# Reading a minibinder interface, edit by edit

The target is a bacterial nucleotide modification associated domain-containing protein: MKNTANQFQTILANCRELFQNKLQDYGSAWRVMRLPSLTDQIYIKTNRIRTLQTQDEQKIAEGEEEEFIGIINYSLISLIQLELGVVNKPDLSVEQALAYYDKMAQEAFDLMKNKNHDYGEAWRDLRISSITDLILQKILRIKQIEDNQGKTLVSEGLDANYLDMVNYSIFALILIHENKTV

The starting design is a 72-residue minibinder: SPYGLSPEEVDRIIESLAQGEGEDQLAYRSLKQLQRQRDAATDPETKEQYAKALGFLASDYYDLLKAREAAQ

Predicted complex (target, then binder):
């Protein structure tokens, strides 16, 4: 029925293009950003989506899509920061940053394939608002882990939550794009 | 362009968020933290790196700024 792998990769290509454009303008500036700061950006974007969804009107029809793209990119950045650690000054070339981005995106894709194999594509039956609430649950879990550990760089369990947020956001975008093509 | 904000565009984004509530205040505090780090840095390279981080983050709010300006 649906080629989820192709839809997923199309969404990732769009996210990657935005990330590459920002790399050209700002370099790997985000390498100095701490994980709680990145988590806060994901939280802000998720709450903005929830606000848009409660208004019942579509003032900015593309606002929801832009926020999901942001969640994907900050989640992938957070995965890079989790693997490499935070630094005092940017240390990656554009090529190196893209390679890490692609590595983390591949990990999200592999996780998606494994979960779809085990559980099917039940997410296709969810409302976009329900997917948004699942993302919020993951953010709140990350914030709880950060608060309980006292330090901002705690890897145990964090990577799975960031990967889930990438995948949930891509699923939401797939559903949004399917609605636009009808 | 959201990909290469001028310093004036960054300032306008910060001002727009400062006037908002809820999520705007969270975003405002995040941008102000980077701005304070930029302004507190004495080393020119460090100052520029915080300016780039500030631009990177502020660019997420460019479309919001443009929508609000168009509504006025």
């Amino acid at each position: 029925m649906k080629n989820t792998a192709n839809q997923f990769q199309t969404i990732l290509a769009n996210c990657r293009e935005l990330f590459q454009n920002k790399l050209q303008d700002y370099g790997s500036a985000w390498r100095v950003m701490r994980l709680p700061s990145l988590t806060d950006q994901i939280y802000i974007k998720t709450n903005r989506i929830r606000t848009l969804q409660t208004q019942d009107e579509q003032k900015i029809a593309e606002g929801e899509e832009e926020e999901f793209i942001g969640i994907i990119n900050y989640s992938l950045i957070s995965l890079i920061q989790l693997e490499l650690g935070v630094v005092n000054k940017p240390d990656l070339s554009v090529e190196q940053a893209l390679a890490y981005y692609d590595k983390m995106a591949q990990e999200a894709f592999d996780l998606m394939k494994n979960k779809n194999h085990d559980y099917g594509e039940a997410w296709r039956d969810l409302r976009i608002s329900s997917i948004t609430d699942l993302i919020l649950q993951k953010i709140l879990r990350i914030k709880q882990i950060e608060d309980n550990q006292g330090k901002t760089l705690v890897s145990e369990g964090l990577d799975a939550n960031y990967l889930d947020m990438v995948n949930y956001s891509i699923f939401a975008l797939i559903l949004i794009h399917e609605n636009k093509t009808v | 362009s959201p990909y290469g904000l001028s310093p004036e565009e960054v300032d306008r984004i910060i001002e727009s968020l400062a006037q908002g509530e809820g999520e705007d205040q969270l975003a405002y505090r995040s941008l102000k933290q980077l701005q304070r780090q930029r302004d507190a840095a004495t080393d020119p390279e460090t100052k520029e790196q915080y300016a780039k981080a500030l631009g990177f983050l502020a660019s997420d709010y460019y479309d919001l700024l443009k929508a609000r300006e168009a509504a006025q």

The site is mostly helical. The binder's opening loop lies along target Asp25 and Tyr26, and its second helix crosses target Tyr43, Ile44 and Arg48. Its third helix meets target aromatics, including Trp30 and Tyr74, and two target lysines, Lys22 and Lys45.

All structures and binding outcomes here are predictions, with no experimental measurements behind them. Each variant edits the binder and is compared with the template, the best design so far.

## The opening loop and the third helix

Problem: Assess whether the Tyr3Phe/Leu64Ala variant is likely to gain or lose predicted affinity for the target.

Solution: Likely neither; predicted affinity holds, and the template stays. Binder Phe3 keeps the tyrosine's contacts with target Asn21 and Lys22 and adds Asp25, suggesting that the hydroxyl is dispensable. Binder position 64 only grazes target Arg48 with either side chain.

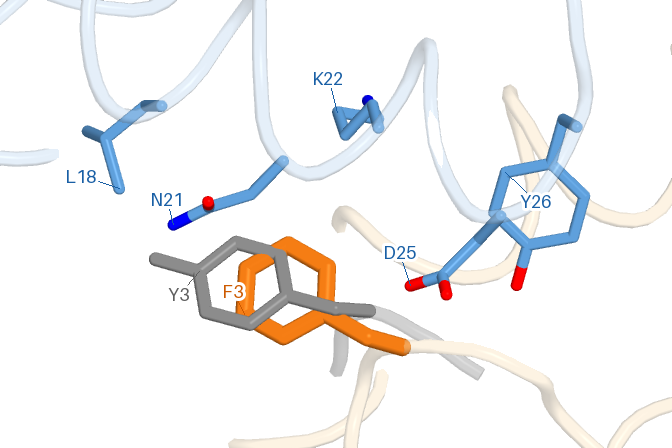
Tyr3Phe is shown with target Leu18, Asn21, Lys22, Asp25 and Tyr26, the old side chain gray, the new one orange and the target residues blue. Here and below, any dashes link polar atoms that lie close in one sampled model; a bond that most other predictions lack is treated as absent in the text.

Problem: Does Gly4Asp/Leu57Phe weaken the modelled interaction between binder and target?

Solution: Yes, the predicted interaction weakens greatly, and both edits are dropped. Binder position 4 loses its backbone hydrogen bond to target Asp25. Binder Phe57 adds target Trp30 and Leu38 to the leucine's contacts, but binder Asp60 stops resting against target Tyr74. Either the loss of glycine's flexibility or crowding by the ring could be responsible.

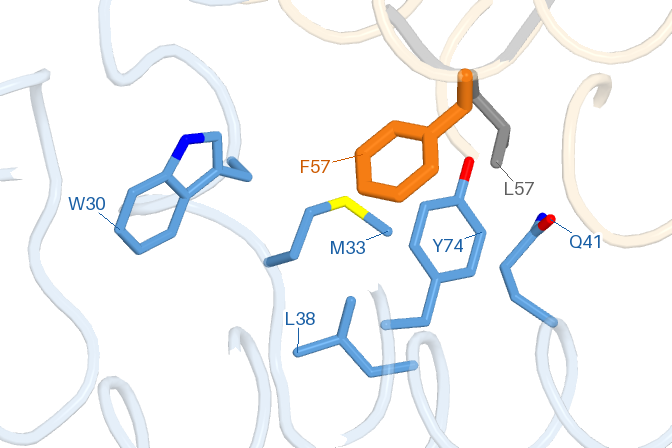
Leu57Phe is shown with target Trp30, Met33, Leu38, Gln41 and Tyr74.

Problem: Is Glu45Asp/Tyr50Trp tolerated without loss of computed affinity?

Solution: Yes, and predicted affinity even improves, so this becomes the template. Binder Trp50 lies against target Val32, which the tyrosine only brushed, while binder Asp45 gives up a marginal contact with target Lys89. The larger ring covering a nonpolar side chain is a plausible explanation, though neither edit is tested alone.

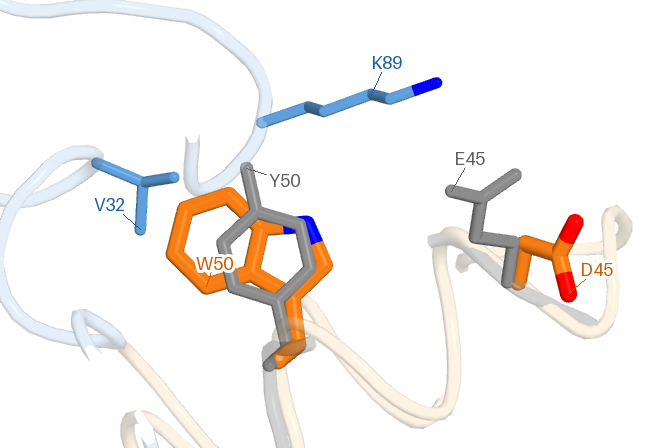
Tyr50Trp and Glu45Asp are shown with target Val32 and Lys89.

## Around target Gln41, Ile44 and Lys45

Problem: Is the Tyr61Met variant expected to gain or lose affinity?

Solution: It is predicted to lose a great deal, so the tyrosine stays. Binder Tyr61 hydrogen-bonds to target Gln41, whereas methionine merely skims Gln41 and Arg48. Binder Glu23 also trades contact with target Arg48 for Ile44. The hydroxyl, and the rigid ring positioning it, probably matter in this template.

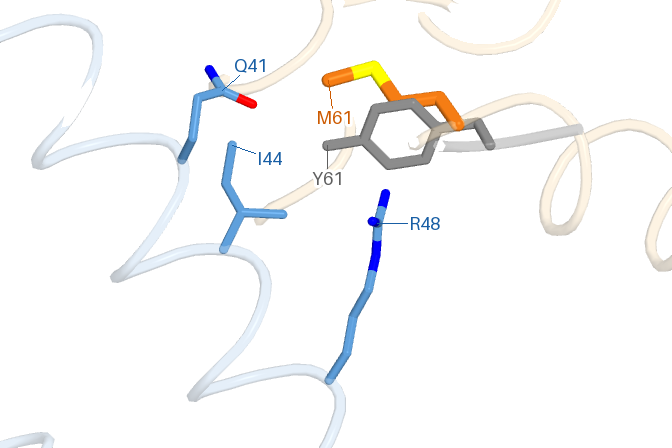
Tyr61Met is shown with target Gln41, Ile44 and Arg48.

Problem: Does Leu26Trp/Leu57Asp weaken the predicted interaction?

Solution: Yes, the modelled interaction weakens, and the template stands. Binder Trp26 keeps target Tyr43 and Ile44 and reaches Asn47. Binder Asp57 replaces the leucine's packing with a hydrogen bond to target Tyr74, while binder Asp60 loses its hold on that tyrosine. The two carboxylates may compete, although the tryptophan's effect cannot be separated.

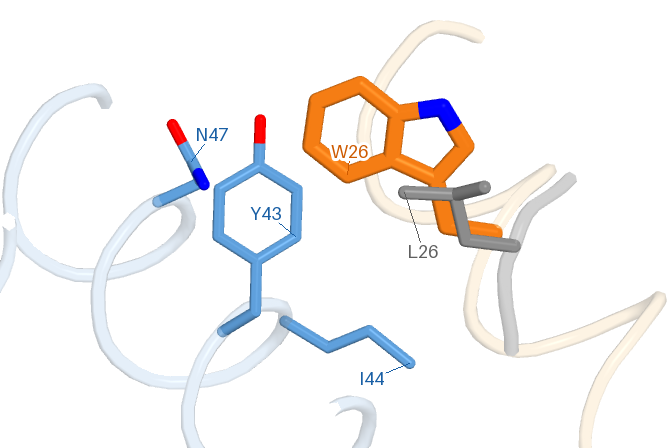
Leu26Trp is shown with target Tyr43, Ile44 and Asn47.

Problem: Is Leu26Ala/Asp60Trp tolerated without loss of modelled affinity?

Solution: No, predicted affinity falls sharply, and the pair is discarded. The variant cannot be placed reliably on the target, so its contacts are unknown. In the template, binder Leu26 covers target Tyr43 and Ile44, while binder Asp60 forms salt bridges with target Lys22 and Lys45 and hydrogen-bonds to Tyr74. Losing either set could be costly.

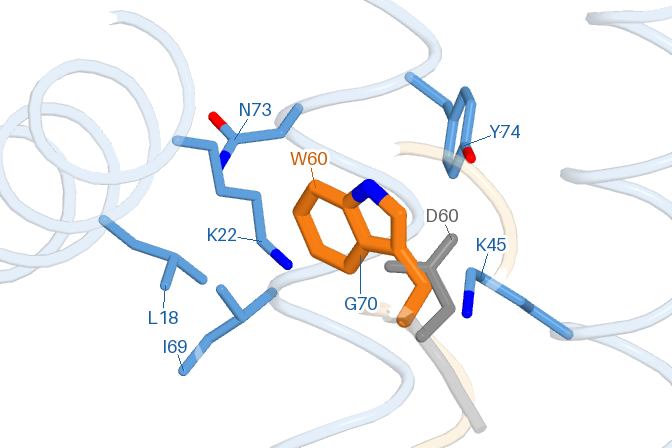
Asp60Trp is shown among target residues including Lys22, Lys45 and Tyr74.

Problem: Assess whether the Glu23Lys variant is predicted to gain or lose affinity for the target.

Solution: Likely neither, and the template is unchanged. Binder Glu23 leans on target Asn47 and Arg48, and the lysine on Tyr43 and Asn47. Since reversing the charge makes so little difference, this position probably does not depend on charge pairing.

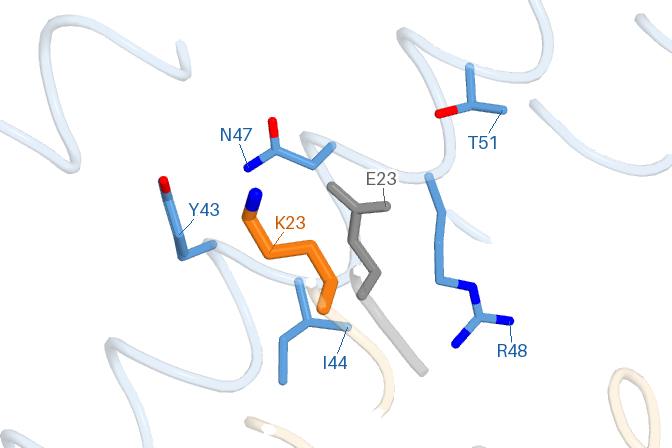
Glu23Lys is shown with target Tyr43, Ile44, Asn47, Arg48 and Thr51.

Problem: Does Asp60Ile weaken the computed interaction?

Solution: Yes, the predicted interaction weakens severely, so the aspartate stays. No trustworthy bound arrangement emerges. Isoleucine can neither balance the charges of target Lys22 and Lys45 nor hydrogen-bond to Tyr74 through its side chain, which suggests that these polar links anchor the binder.

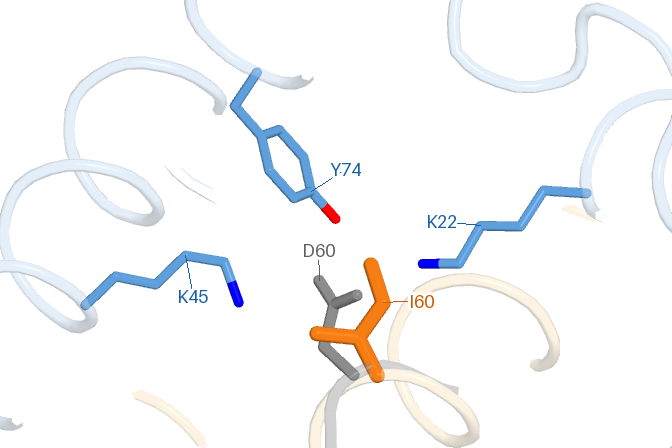
Asp60Ile, laid onto the earlier design's pose, is shown with target Lys22, Lys45 and Tyr74.

## The flanks of the site

Problem: Is Leu5Phe/Lys52Asp tolerated without loss of computed affinity?

Solution: Yes, with predicted affinity about unchanged, though neither edit is carried forward. Binder position 5 hydrogen-bonds to target Tyr26 through its backbone, which phenylalanine also does. Binder position 52 has only glancing contact with target Tyr26 and Ala29, whichever charge it bears. Contacts gained elsewhere, including a hydrogen bond from binder Ser1 to target Asp25, bring no evident benefit.

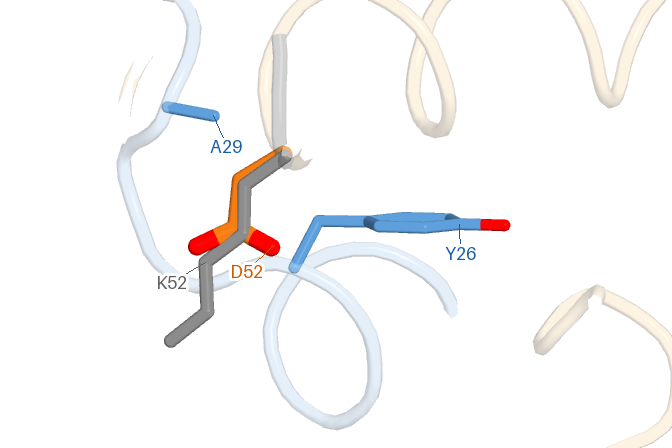
Lys52Asp is shown with target Tyr26 and Ala29.

Problem: Is the Ser30Asp/Leu57Phe variant expected to gain or lose affinity?

Solution: It is predicted to lose heavily, and the template stays. Binder Ser30 hydrogen-bonds to target Gln41; aspartate forfeits that bond and sits near target Asp40, where like charges should repel. Binder Phe57 adds contacts with target Met33 and Leu38. Both variants carrying this ring fare poorly, but each includes a second suspect edit.

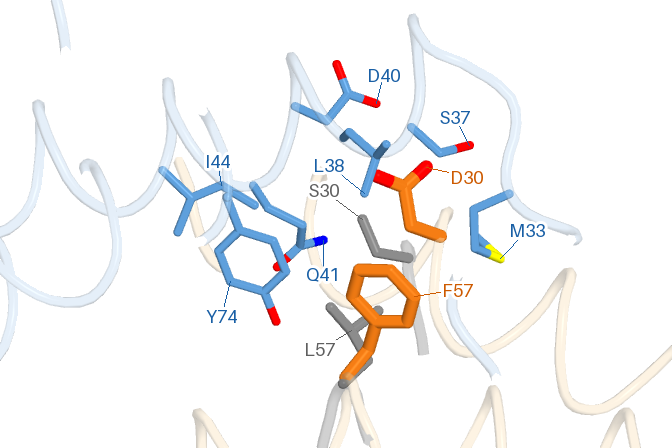
Leu57Phe and Ser30Asp are shown among target residues including Met33, Leu38, Asp40, Gln41 and Tyr74.

Problem: Does Ala27Leu/Gln49Arg weaken the predicted interaction?

Solution: Yes, the computed interaction is much weaker, and the pair is set aside. Binder Leu27 presses on target Ile44, which alanine hardly reached, and binder Arg49 keeps the glutamine's contacts with target Lys89 and Pro90. These contacts do not explain so large a loss. Binder Asp60 does lose its packing against target Tyr74, perhaps because added bulk shifts the helices.

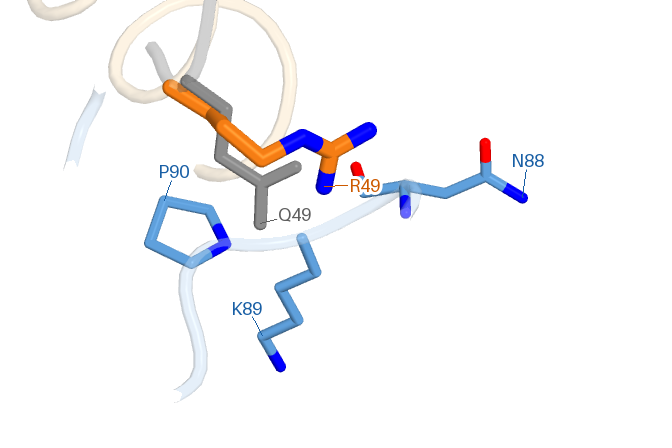
Gln49Arg is shown with target Asn88, Lys89 and Pro90.

## Around target Lys22, Tyr26 and Tyr74

Problem: Is Asp60Tyr tolerated without loss of modelled affinity?

Solution: No, much of the predicted affinity is lost, and the template keeps its aspartate. Binder Tyr60 touches the same target residues, Lys22, Lys45 and Tyr74, but the salt bridges and hydrogen bond are gone. Together with the isoleucine result, this suggests that filling the space cannot substitute for a compact negative charge.

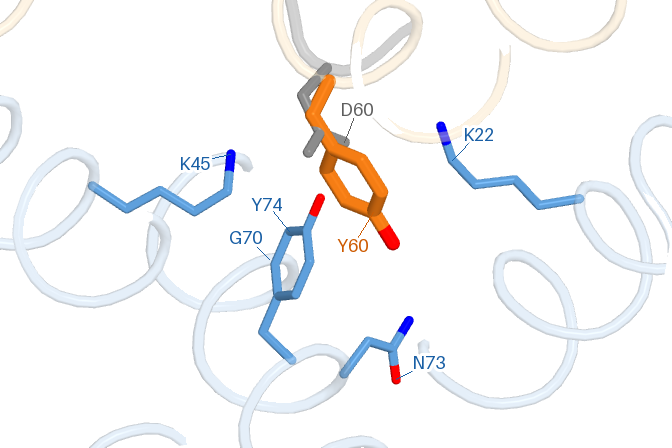
Asp60Tyr is shown with target Lys22, Lys45, Gly70, Asn73 and Tyr74.

Problem: Assess whether the Gly55Ile/Phe56Arg variant is expected to gain or lose affinity.

Solution: A large loss is predicted, and neither edit is kept. The variant's placement is too uncertain to read. In the template, the backbone of binder Gly55 hydrogen-bonds to target Tyr26, and binder Phe56 nestles among target Lys22, Tyr26, Trp30, Tyr74 and Ile77. Arginine would bring charge into a largely nonpolar pocket, while isoleucine may obstruct the backbone's close approach.

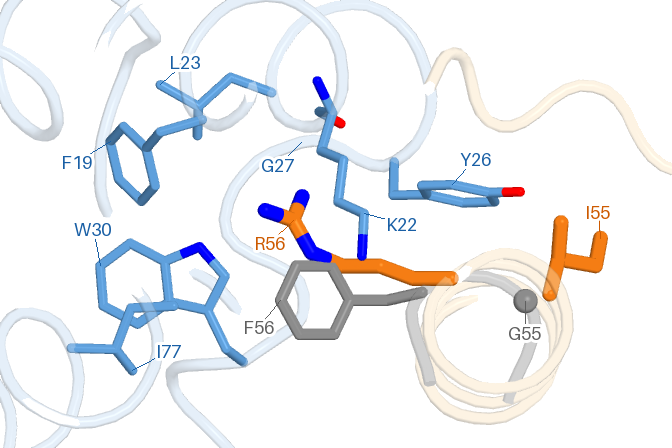
Phe56Arg and Gly55Ile, laid onto the earlier design's pose, are shown among target residues including Lys22, Tyr26, Trp30 and Ile77.

Problem: Does Leu57Val weaken the modelled interaction?

Solution: No, the predicted interaction tightens, and the variant becomes the template. Binder Val57 keeps target Gln41 and exchanges Tyr74 for Met33, while the backbone of binder Phe56 gains a hydrogen bond to target Lys22. A smaller nonpolar side chain may let the helix settle better, consistent with the poorer showing of variants carrying bulky phenylalanine or charged aspartate here.

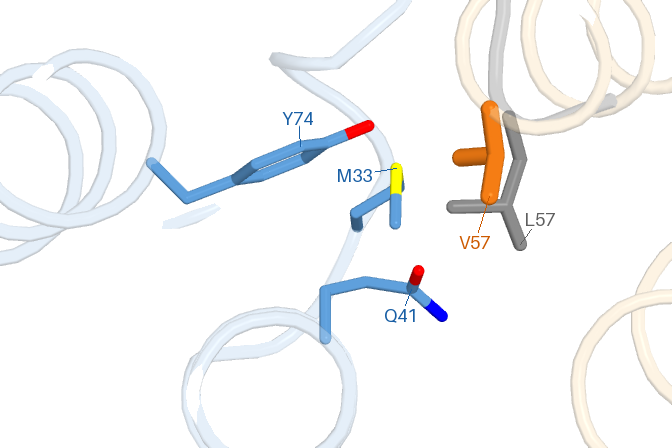
Leu57Val is shown with target Met33, Gln41 and Tyr74.

Problem: Is Gln49Ile/Phe56Trp tolerated without loss of computed affinity?

Solution: Yes, and affinity is even expected to improve, so both edits join the template. Binder Ile49 gives up a hydrogen bond to the backbone of target Asn88, retains Lys89 and Pro90, and adds Val32. Binder Trp56 keeps the phenylalanine's partners and also reaches target Phe19 and Leu23. Fuller nonpolar packing at either position, or both, could explain the gain.

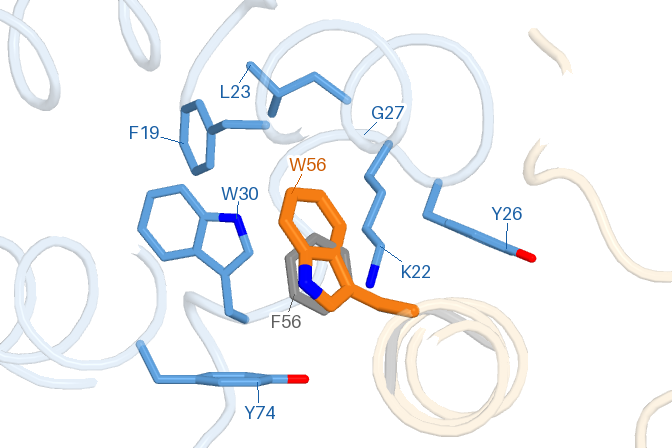
Phe56Trp is shown among target residues including Phe19, Lys22, Leu23, Tyr26, Trp30 and Tyr74.

Problem: Is the Tyr3Phe/Leu64Met variant expected to gain or lose affinity?

Solution: Likely neither; predicted affinity holds, and the template stays. Binder Tyr3 here rests on target Leu18 and Asn21 and makes a backbone hydrogen bond to Tyr26, whereas phenylalanine only brushes target Asp25 and Tyr26. Binder Met64 loses the leucine's faint contact with target Arg48. Both positions appear peripheral.

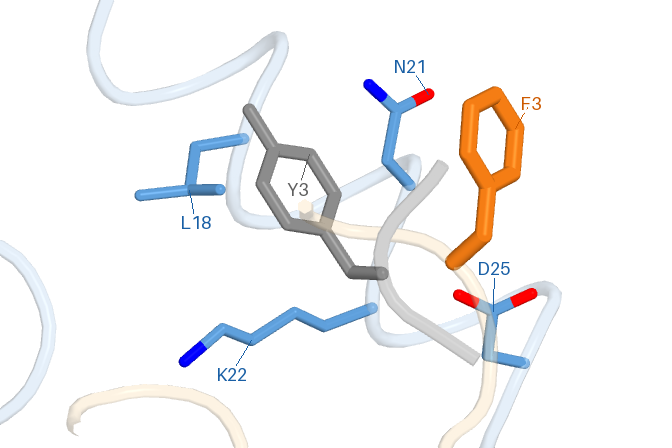
Tyr3Phe is shown with target Leu18, Asn21, Lys22 and Asp25.

## The whole interface

The best design carries Glu45Asp/Gln49Ile/Tyr50Trp/Phe56Trp/Leu57Val. It is predicted to bind far better than the start, and its interface is modelled with confidence.

Its sequence is: SPYGLSPEEVDRIIESLAQGEGEDQLAYRSLKQLQRQRDAATDPDTKEIWAKALGWVASDYYDLLKAREAAQ

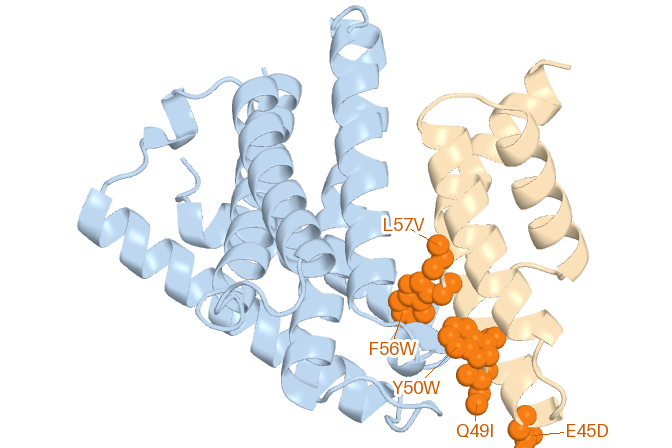
The final complex is shown with the target pale blue, the binder pale orange and the side chains that differ from the start as orange spheres.

The predictions favor a third helix that pairs a charged anchor with nonpolar packing. Binder position 60 calls for aspartate, facing target Lys22, Lys45 and Tyr74. Binder position 56 suits a large aromatic, and position 57 a small nonpolar residue such as valine. Binder Ile49 and Trp50 cover target Val32, although they, like binder Trp56, are only tested in pairs.

They also favor keeping binder Tyr61, even though its hydrogen bond is not evident in the final model. On the weaker evidence of paired edits, binder Gly4, Leu26, Ala27, Ser30 and Gly55 are worth preserving. Binder positions 3, 5, 23, 52 and 64 accept the alternatives tried.

The binder changes to avoid, by these predictions, are a bulky neutral residue at 60 and, more tentatively, charge at 56 or 57, a large ring at 57, and an acid at 30 beside target Asp40.